Mutations in a minibinder directed at bacterial S-adenosylmethionine decarboxylase proenzyme

Target sequence: MNRDPLFECEIKLGTHIIVDAWGCPQNLLNDKETIAYITREAVRVSGATLINLCVHRFSPHGITATATLAESHLAIHTWPEHGYLGMDLFFCGAGAPDWAAKYVILTSEASTIEIRELSRGMLPIR

Starting binder sequence: QISPEELLEAFRKAMNGDKKKYRRFRKLLRAIAESNGFVVVEEDEDNTYFVFDQKVFKRAIIEFIEAN

Here is the predicted structure of the unmutated complex.
Amino acid sequence: MNRDPLFECEIKLGTHIIVDAWGCPQNLLNDKETIAYITREAVRVSGATLINLCVHRFSPHGITATATLAESHLAIHTWPEHGYLGMDLFFCGAGAPDWAAKYVILTSEASTIEIRELSRGMLPIR
Amino acid sequence: QISPEELLEAFRKAMNGDKKKYRRFRKLLRAIAESNGFVVVEEDEDNTYFVFDQKVFKRAIIEFIEAN
């Protein structure tokens, strides 16, 4: 009666989604209220639990929004002068993090999108 | 004319939480992106990397909704 190997021996601790969005409208990227709204809504559609949202607008332009989630984080950074929005979100456990990325892509009005999805914390089970 | 929220709601209903459909959507998005000249795509078992534009993305969503 040896221990049977488990076919479900891989466990990932989280999913990391990274978005680079280019060609976004400058006025959208530099509007603190719009970026705050997009961040809050992205969290909501992902099903994540928002713990804290910090939004800061830099001089002369650019915004950073960071959301601490029970499921880790979502962050958005904008460079209006380059038409660029960068988003990253790290989800641990259950949830639908890809919906947050979809929301941000659609609402950013980017002309070109680069998206990368990484499995994080892969644990062999033995 | 369709807002991002309305499009996403229809998309979520079509997806219906089905992991099989999620995989099908990713294949559809890749196919449309490649047919539109996006060749910077990298994929392996632990990583995905897609490049596309808004038109490709919205088309993939709409085609997925219509097929499901």
């Amino acid at each position: 009666m040896n221990r049977d190997p488990l076919f479900e021996c891989e466990i990932k601790l989280g999913t990391h989604i990274i978005v680079d969005a280019w060609g976004c409208p400058q006025n959208l990227l530099n509007d603190k209220e719009t970026i705050a709204y997009i961040t809050r809504e992205a969290v909501r559609v992902s099903g994540a639990t928002l713990i804290n949202l910090c939004v800061h607008r830099f001089s002369p332009h650019g915004i950073t929004a960071t959301a601490t989630l029970a499921e880790s984080h979502l962050a958005i950074h904008t460079w209006p002068e380059h038409g660029y929005l960068g988003m990253d979100l790290f989800f641990c456990g259950a949830g639908a993090p890809d919906w947050a990325a979809k929301y941000v892509i659609l609402t950013s009005e980017a002309s070109t999108i680069e998206i990368r999805e990484l499995s994080r914390g892969m644990l062999p089970i033995r | 004319q369709i807002s991002p929220e309305e499009l996403l709601e229809a998309f979520r209903k079509a997806m219906n939480g089905d992991k099989k459909k999620y995989r099908r959507f990713r294949k559809l998005l890749r196919a449309i992106a490649e047919s539109n000249g996006f060749v910077v795509v990298e994929e392996d078992e632990d990583n995905t990397y897609f490049v596309f534009d808004q038109k490709v993305f919205k088309r993939a969503i709409i085609e997925f909704i219509e097929a499901n």

The site on the proenzyme comprised a helical face, bearing Trp99, Lys102, Tyr103, Ile105 and Leu106, and a neighboring strand that included Ile113 through Ser119. The 68-residue binder set helices 1 and 3 against the helical face and paired its strand 2 with the target strand through backbone hydrogen bonds. All structures and binding outcomes described here were predicted by computation, and none came from an assay. Each candidate was built from and compared with the working design, the best up to that point.

1. The first candidate combined P4A in helix 1 with F50I and F52M in strand 2. Pro4 had touched target Leu106 and Thr107, both phenylalanines had paired with the target backbone, and Phe52 had also rested against target Ile113 and Ile115. The modelled interaction became much weaker. The backbone bonds survived, but Met52 lost the isoleucine packing, suggesting that strand pairing needed hydrophobic support.

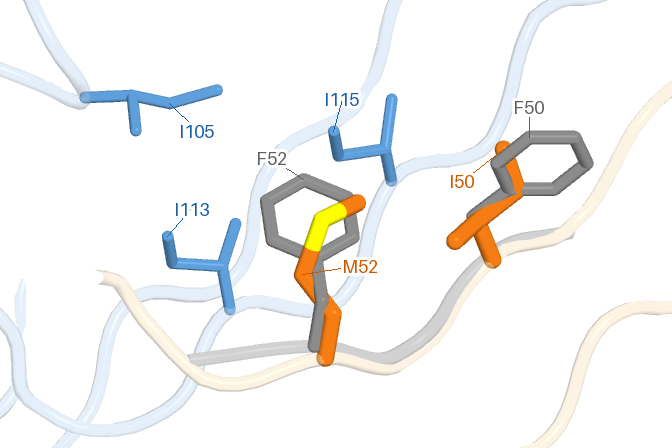
F52M and F50I near target Ile105, Ile113 and Ile115, with old side chains in gray, new ones in orange and target residues in blue. Dashes in these pictures mark polar contacts in a single prediction; only those that persist from model to model count as bonds in the text.

2. L7F, V51F and F57L came next. Leu7 had grazed target Leu106, Val51 had met target Glu114, and Phe57 in helix 3 had covered target Lys102, Ile105 and Leu106. This was a much poorer predicted binder. It could not be placed reliably, so no contacts were available to explain the loss.

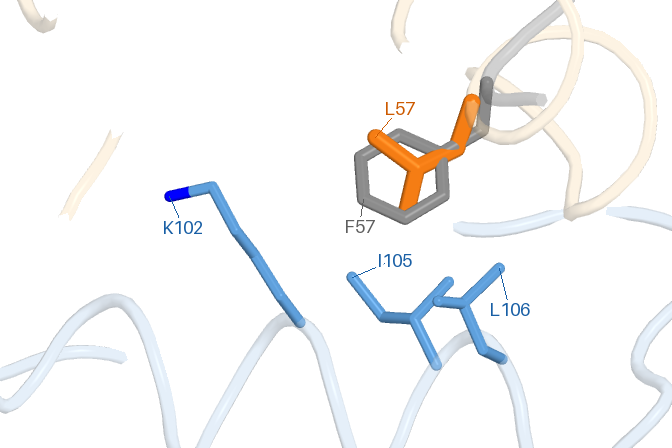
F57L, overlaid on the working design's pose, beside target Lys102, Ile105 and Leu106.

3. This candidate carried L8F, N47D, F50L and F57L. Leu8 in helix 1 had lain among target Trp99, Lys102, Tyr103 and Leu106, and Asn47 against target Leu118. The calculation disfavored it. Phe8 additionally reached target Val45, and Asp47 bonded to the target Ser119 backbone. However, Leu57 lost target Lys102 and binder Arg12 lost its backbone partner at Val45, which may have outweighed those gains.

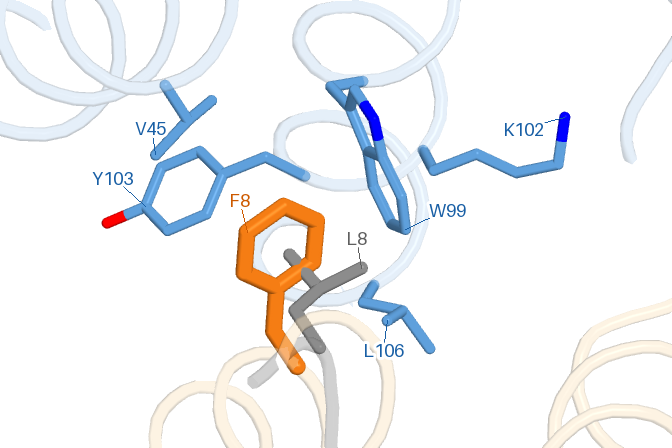
L8F among target Val45, Trp99, Lys102, Tyr103 and Leu106.

4. P4A, N47S and F57L shrank side chains that had contacted the target helix (Pro4 and Phe57) and target Leu118 (Asn47). The result was a poorer predicted binder. Ala4 and Ser47 made only glancing contact, Leu57 missed target Lys102, and binder Ile61 left target Leu106. Thinner packing was a likely cause.

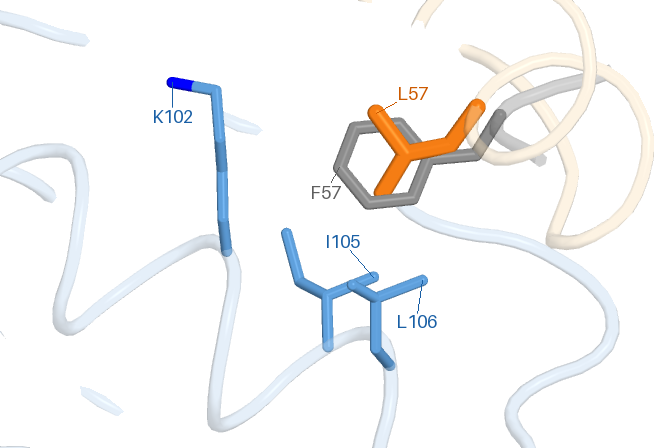
F57L facing target Lys102, Ile105 and Leu106.

5. P4M, L8V and F11M all fell in helix 1, where the original residues had lined the target helix, Phe11 lying against Trp99 and Lys102. The candidate was strongly disfavored by the calculation. Met11 kept those partners, but Val8 reached only target Val45 and Tyr103, and binder Glu5 lost its hydrogen bond to Tyr103. Valine was probably too short to span this surface.

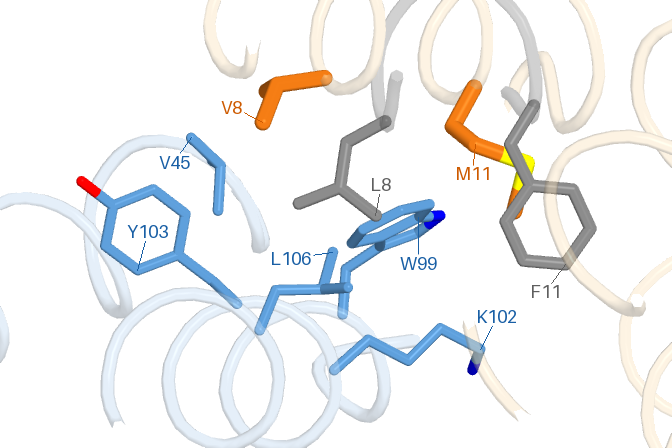
L8V and F11M with target Val45, Trp99, Lys102, Tyr103 and Leu106.

6. F11I accompanied T48I, F50Y and V51Y in strand 2. Thr48 and Phe50 had paired with the backbone of target Glu117 and Ile115, while Val51 had touched target Glu114. Predicted binding fell sharply. No dependable complex emerged, and the responsible mutation could not be identified.

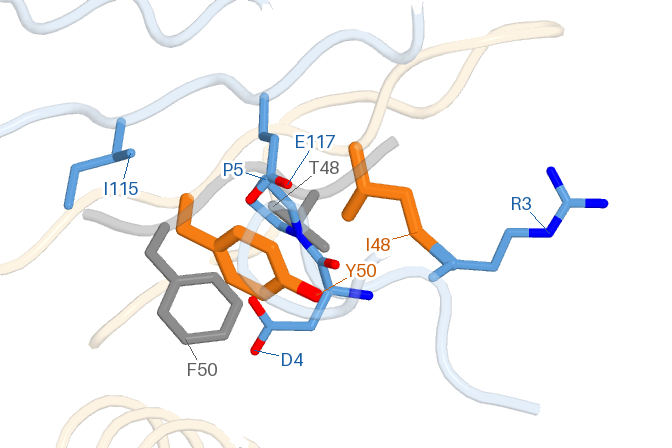
F50Y and T48I with target Arg3, Asp4, Pro5, Ile115 and Glu117.

7. F11I, R26K and F52L replaced both a helix 2 arginine, which had formed a salt bridge with target Glu117, and the rings lying on target Trp99 and Ile113. The modelled interaction weakened. Lys26 preserved the bridge, whereas Ile11 lost target Lys102 and Leu52 lost target Ile115. This pointed to the missing aromatic surfaces.

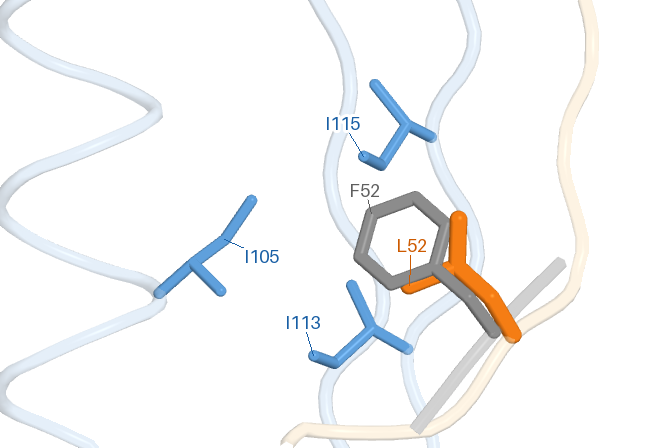
F52L beside target Ile105, Ile113 and Ile115.

8. F11M was joined by Y22L and F25Q in helix 2. Tyr22 had contacted target Asp98 and hydrogen-bonded to target Glu117, and Phe25 had brushed target Lys102. The calculation strongly disfavored this set. Its binding geometry was uncertain, leaving open whether removing the rings harmed the interface or the binder's own fold.

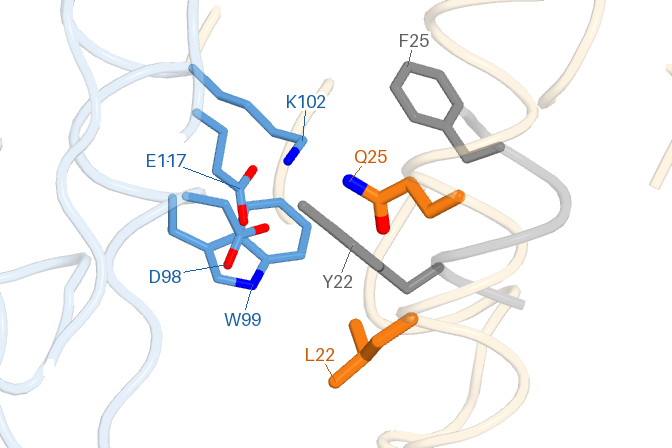
Y22L and F25Q, overlaid on the working design's pose, near target Asp98, Trp99, Lys102 and Glu117.

9. The next mutations were L7I, Y49H, D53Q and F57Y. Tyr49 had hydrogen-bonded to target Glu114 and lain along target Arg116, and Phe57 had covered the target helix; Leu7 and Asp53 had been peripheral. The candidate was a far poorer predicted binder. Without a trustworthy placement, the cause remained unresolved.

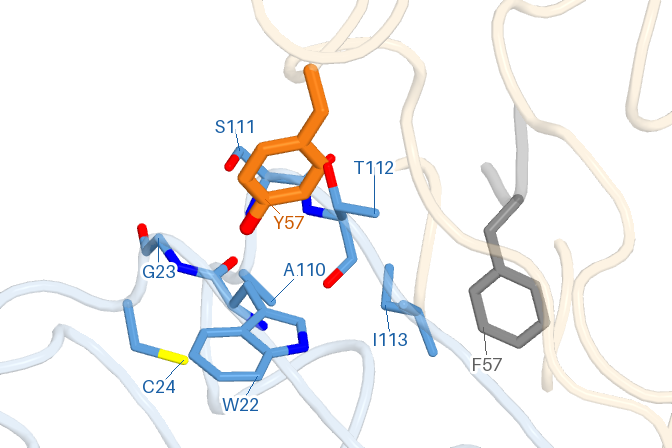
F57Y, overlaid on the working design's pose, with target Trp22 to Cys24 and Ala110 to Ile113.

10. R12M and D46G were combined with F50I and F57L. Arg12 and Asp46 had hydrogen-bonded to the target backbone at Val45 and Ser119, respectively. The modelled interaction got weaker. Both bonds disappeared, as did that between binder Tyr49 and target Glu114. Because Leu57 kept the phenylalanine's partners here, the lost polar contacts offered a plausible explanation.

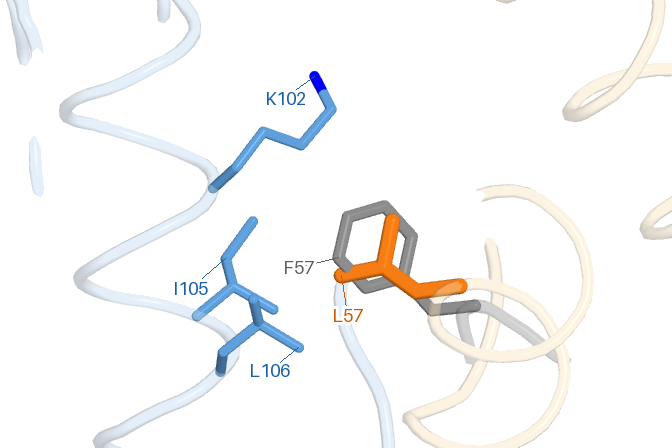
F57L against target Lys102, Ile105 and Leu106.

11. L7Y, L8F and Q54F introduced aromatic side chains. Leu7 had sat at the rim of the helical interface and Leu8 at its center, while Gln54 in helix 3 had hydrogen-bonded to the target Ile105 backbone. Predicted binding was much weaker, with no well-defined complex. A phenylalanine side chain cannot make glutamine's hydrogen bond, although its part in the loss was not isolated.

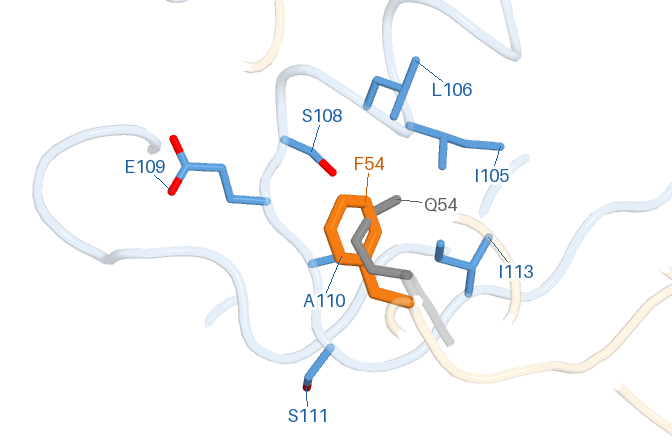
Q54F near target Ile105, Leu106, Ala110, Ser111 and Ile113.

12. D46E, F50L and F57L altered residues that had paired with target Ser119, paired with target Ile115 and covered the target helix, respectively. The calculation disfavored the candidate by a wide margin. Glu46 retained Ser119 but approached target Glu10, and binder Glu5 neared target Glu41. Charge repulsion may have compounded the packing lost at binder positions 15, 57 and 61.

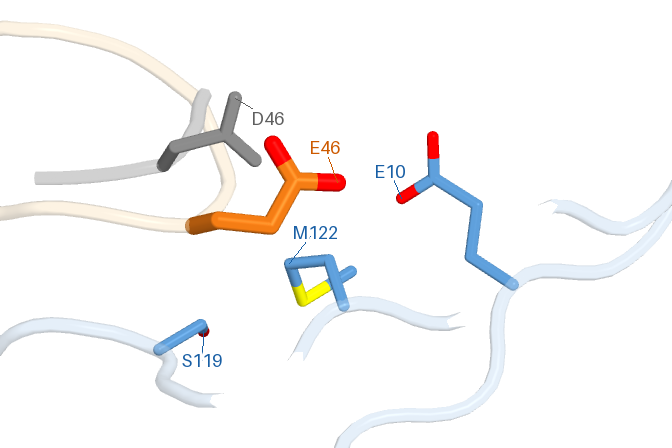
D46E with target Glu10, Ser119 and Met122.

13. This candidate contained L7F, F50L, F57L and K58D. Phe57 and Lys58 had both leaned on target Leu106, which Leu7 had only skimmed. It proved a much poorer predicted binder. Disturbed packing around Leu106 was conceivable, but the complex was too uncertain to show it.

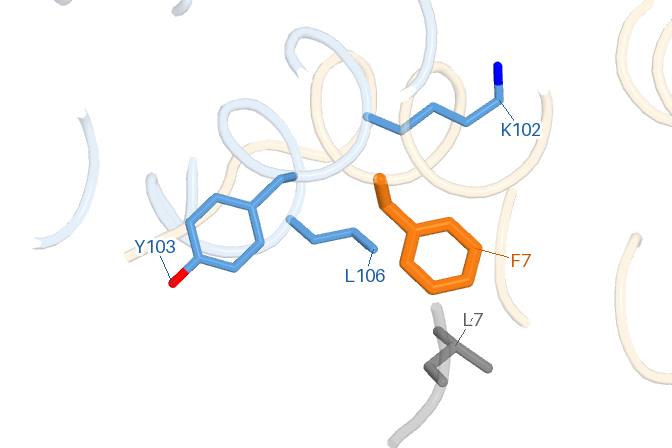
L7F, overlaid on the working design's pose, near target Lys102, Tyr103 and Leu106.

14. P4A, L8F and F50I were tested together. Pro4 and Leu8 had rested on the target helix, and Phe50 had paired with target Ile115. The modelled interaction became stronger, and all three mutations entered the working design. Ala4 and Ile50 maintained the earlier contacts, while Phe8 kept the leucine's partners and added target Val45. The ring probably filled this surface better, a benefit that accompanying mutations could have masked in candidates 3 and 11, though it was never tested alone.

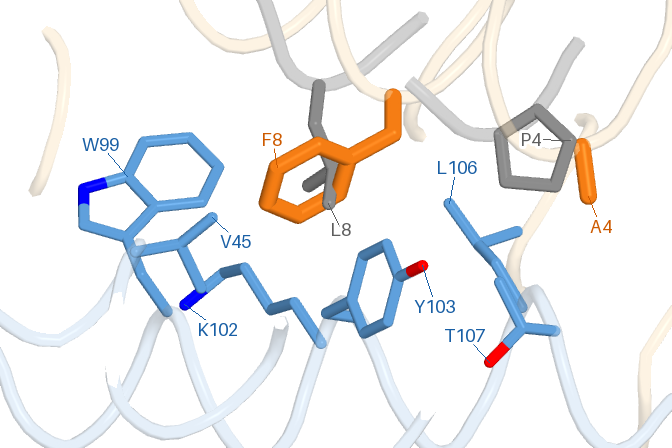
L8F and P4A with target Val45, Trp99, Lys102, Tyr103, Leu106 and Thr107.

15. E5D, D46G and N47S followed. In the new working design, Glu5 had lain against and hydrogen-bonded to target Tyr103, Asp46 had formed a salt bridge with target Lys12, and both Asp46 and Asn47 had bonded to target Ser119. The candidate was heavily disfavored by the calculation. Asp5 hydrogen-bonded to target Tyr37 and Tyr103 but no longer rested on the latter, and the bonds at positions 46 and 47 vanished. Either loss could have contributed.

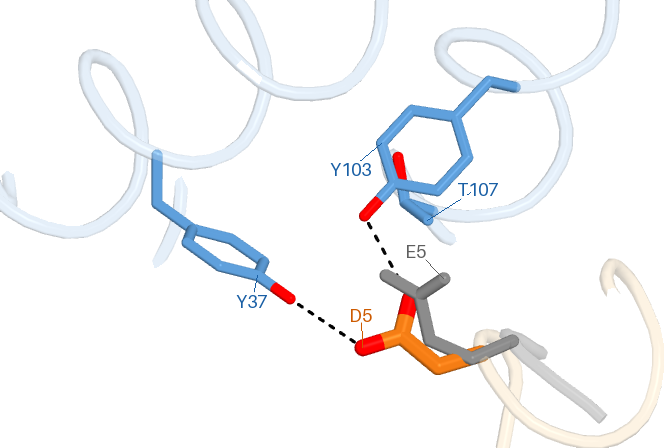
E5D near target Tyr37, Tyr103 and Thr107.

16. D46G and N47S recurred, now with E45D and V51A. Asp46 and Asn47 had held target Ser119, Val51 had touched target Glu114, and loop residue Glu45 had lacked a stable partner. This was a better predicted binder, and all four mutations were carried forward. Gly46 disengaged and Ser47 met target Leu118, while binder Arg26 bridged to target Glu117 and binder Tyr49 settled against Glu114. Smaller residues may have let the strand seat better. The contrast also cast suspicion on E5D in candidate 15.

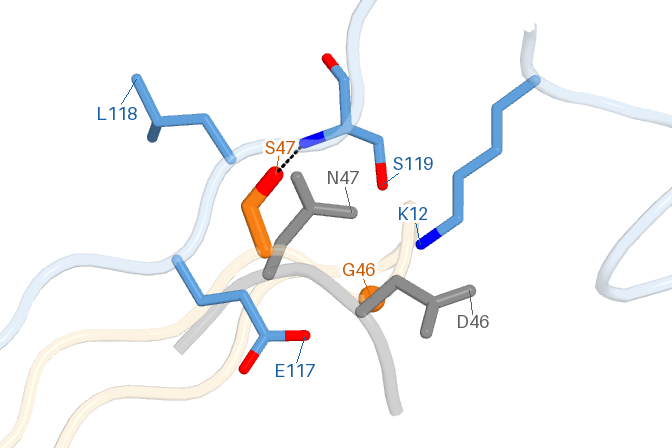
D46G and N47S with target Lys12, Glu117, Leu118 and Ser119.

17. E5D, M15L and F57L changed residues that had contacted target Tyr103, Trp99 and the patch around Ile105, respectively. The modelled interaction was far weaker. Leu15 retained Trp99, but Asp5 again gave up packing on Tyr103, Leu57 held only Ile105, and binder Phe11 and Ile61 lost their contacts. The shorter side chains appeared to loosen the whole helical interface.

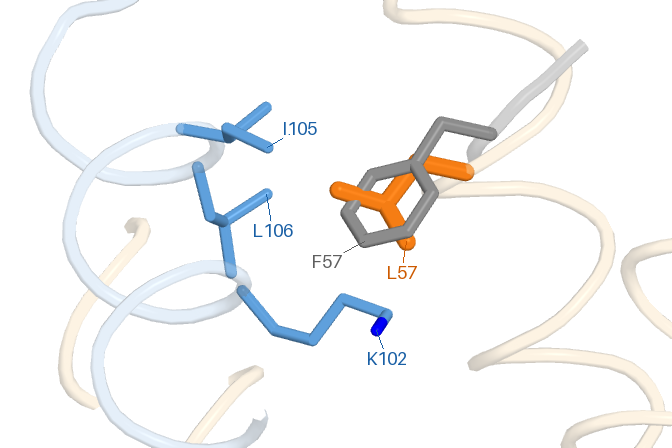
F57L alongside target Lys102, Ile105 and Leu106.

18. The next candidate bore R12M, K19E and F57L. Arg12 had bonded to the target Val45 backbone and Phe57 had covered the target helix, whereas Lys19 had made no lasting contact. The calculation disfavored it. Met12 touched target Val45 and Trp99 without the hydrogen bond, and Leu57 kept its neighbors, but binder Phe11 lost target Trp99 and Lys102. A poorer fit of helix 1 was a possible cause.

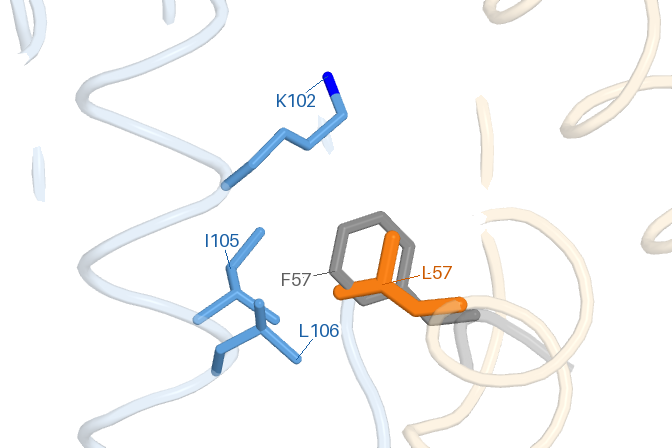
F57L with target Lys102, Ile105 and Leu106.

19. Y22S, T48S and I50W were introduced together. In the working design, Tyr22 had touched and hydrogen-bonded to target Trp99, while Thr48 and Ile50 had paired with target Glu117 and Ile115. The calculation favored the candidate, which became the working design. Ser48 and Trp50 preserved the backbone pairing, but Ser22 had no stable partner and Trp50 lacked the isoleucine's packing against Ile115. The contacts did not explain the gain.

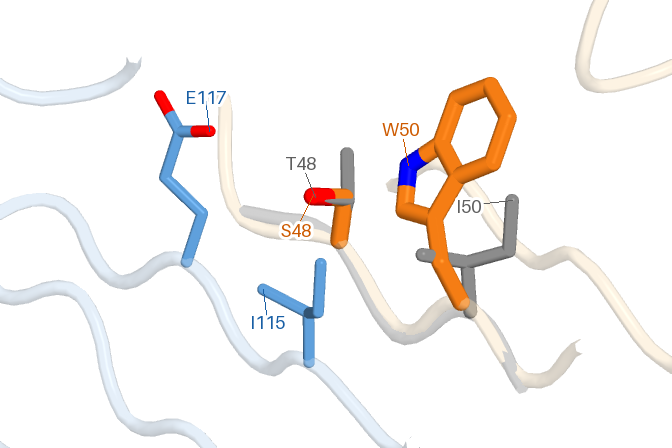
I50W and T48S opposite target Ile115 and Glu117.

Candidate 19 was the best overall and a much better predicted binder than the starting design, with a confidently modelled interface. It carried P4A, L8F, Y22S, E45D, D46G, N47S, T48S, F50W and V51A.

Final binder sequence: QISAEELFEAFRKAMNGDKKKSRRFRKLLRAIAESNGFVVVEEDDGSSYWAFDQKVFKRAIIEFIEAN

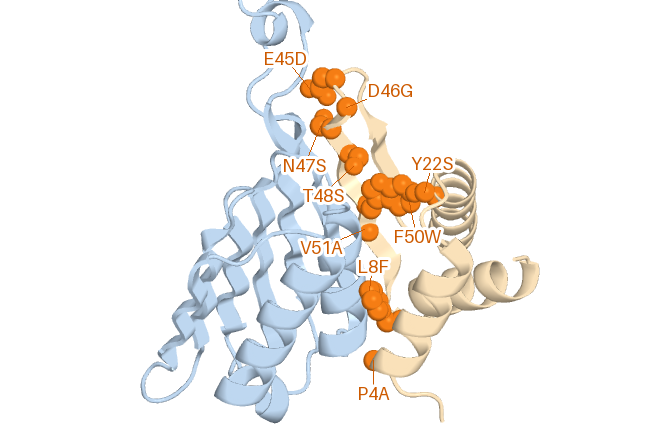
The final complex, with the target in pale blue, the binder in pale orange and side chains that differ from the start as orange spheres.

Overall, the predictions favored broad hydrophobic coverage of the target helix combined with backbone pairing along the target strand. Binder Phe8, Phe11 and Phe57 covered the face from target Trp99 to Leu106, supported by binder Met15 and Ile61. At the edges, the favored designs kept polar side chains long enough to reach a hydrogen-bond partner: Glu5 for target Tyr103, Arg12 for the target Val45 backbone and Gln54 for the target Ile105 backbone.

Along the strand, binder positions 48, 50 and 52 paired with target Glu117, Ile115 and Ile113. These backbone bonds tolerated different side chains, including serine at 48 and isoleucine or tryptophan at 50. The favored designs nevertheless retained Phe52 over the target isoleucines and Tyr49 against target Glu114 and Arg116. Small residues were acceptable at binder positions 4, 22, 46, 47 and 51.

The predictions argued against replacing the binder's phenylalanines at 11, 52 or 57, shortening residues 5 or 8, removing the hydrogen-bonding groups at 12 or 54, or extending an acid from position 46 toward target Glu10. Every candidate that altered binder Leu7 also lacked a reliable pose. Because mutations always came in groups, these preferences were inferred from combinations rather than established for single residues.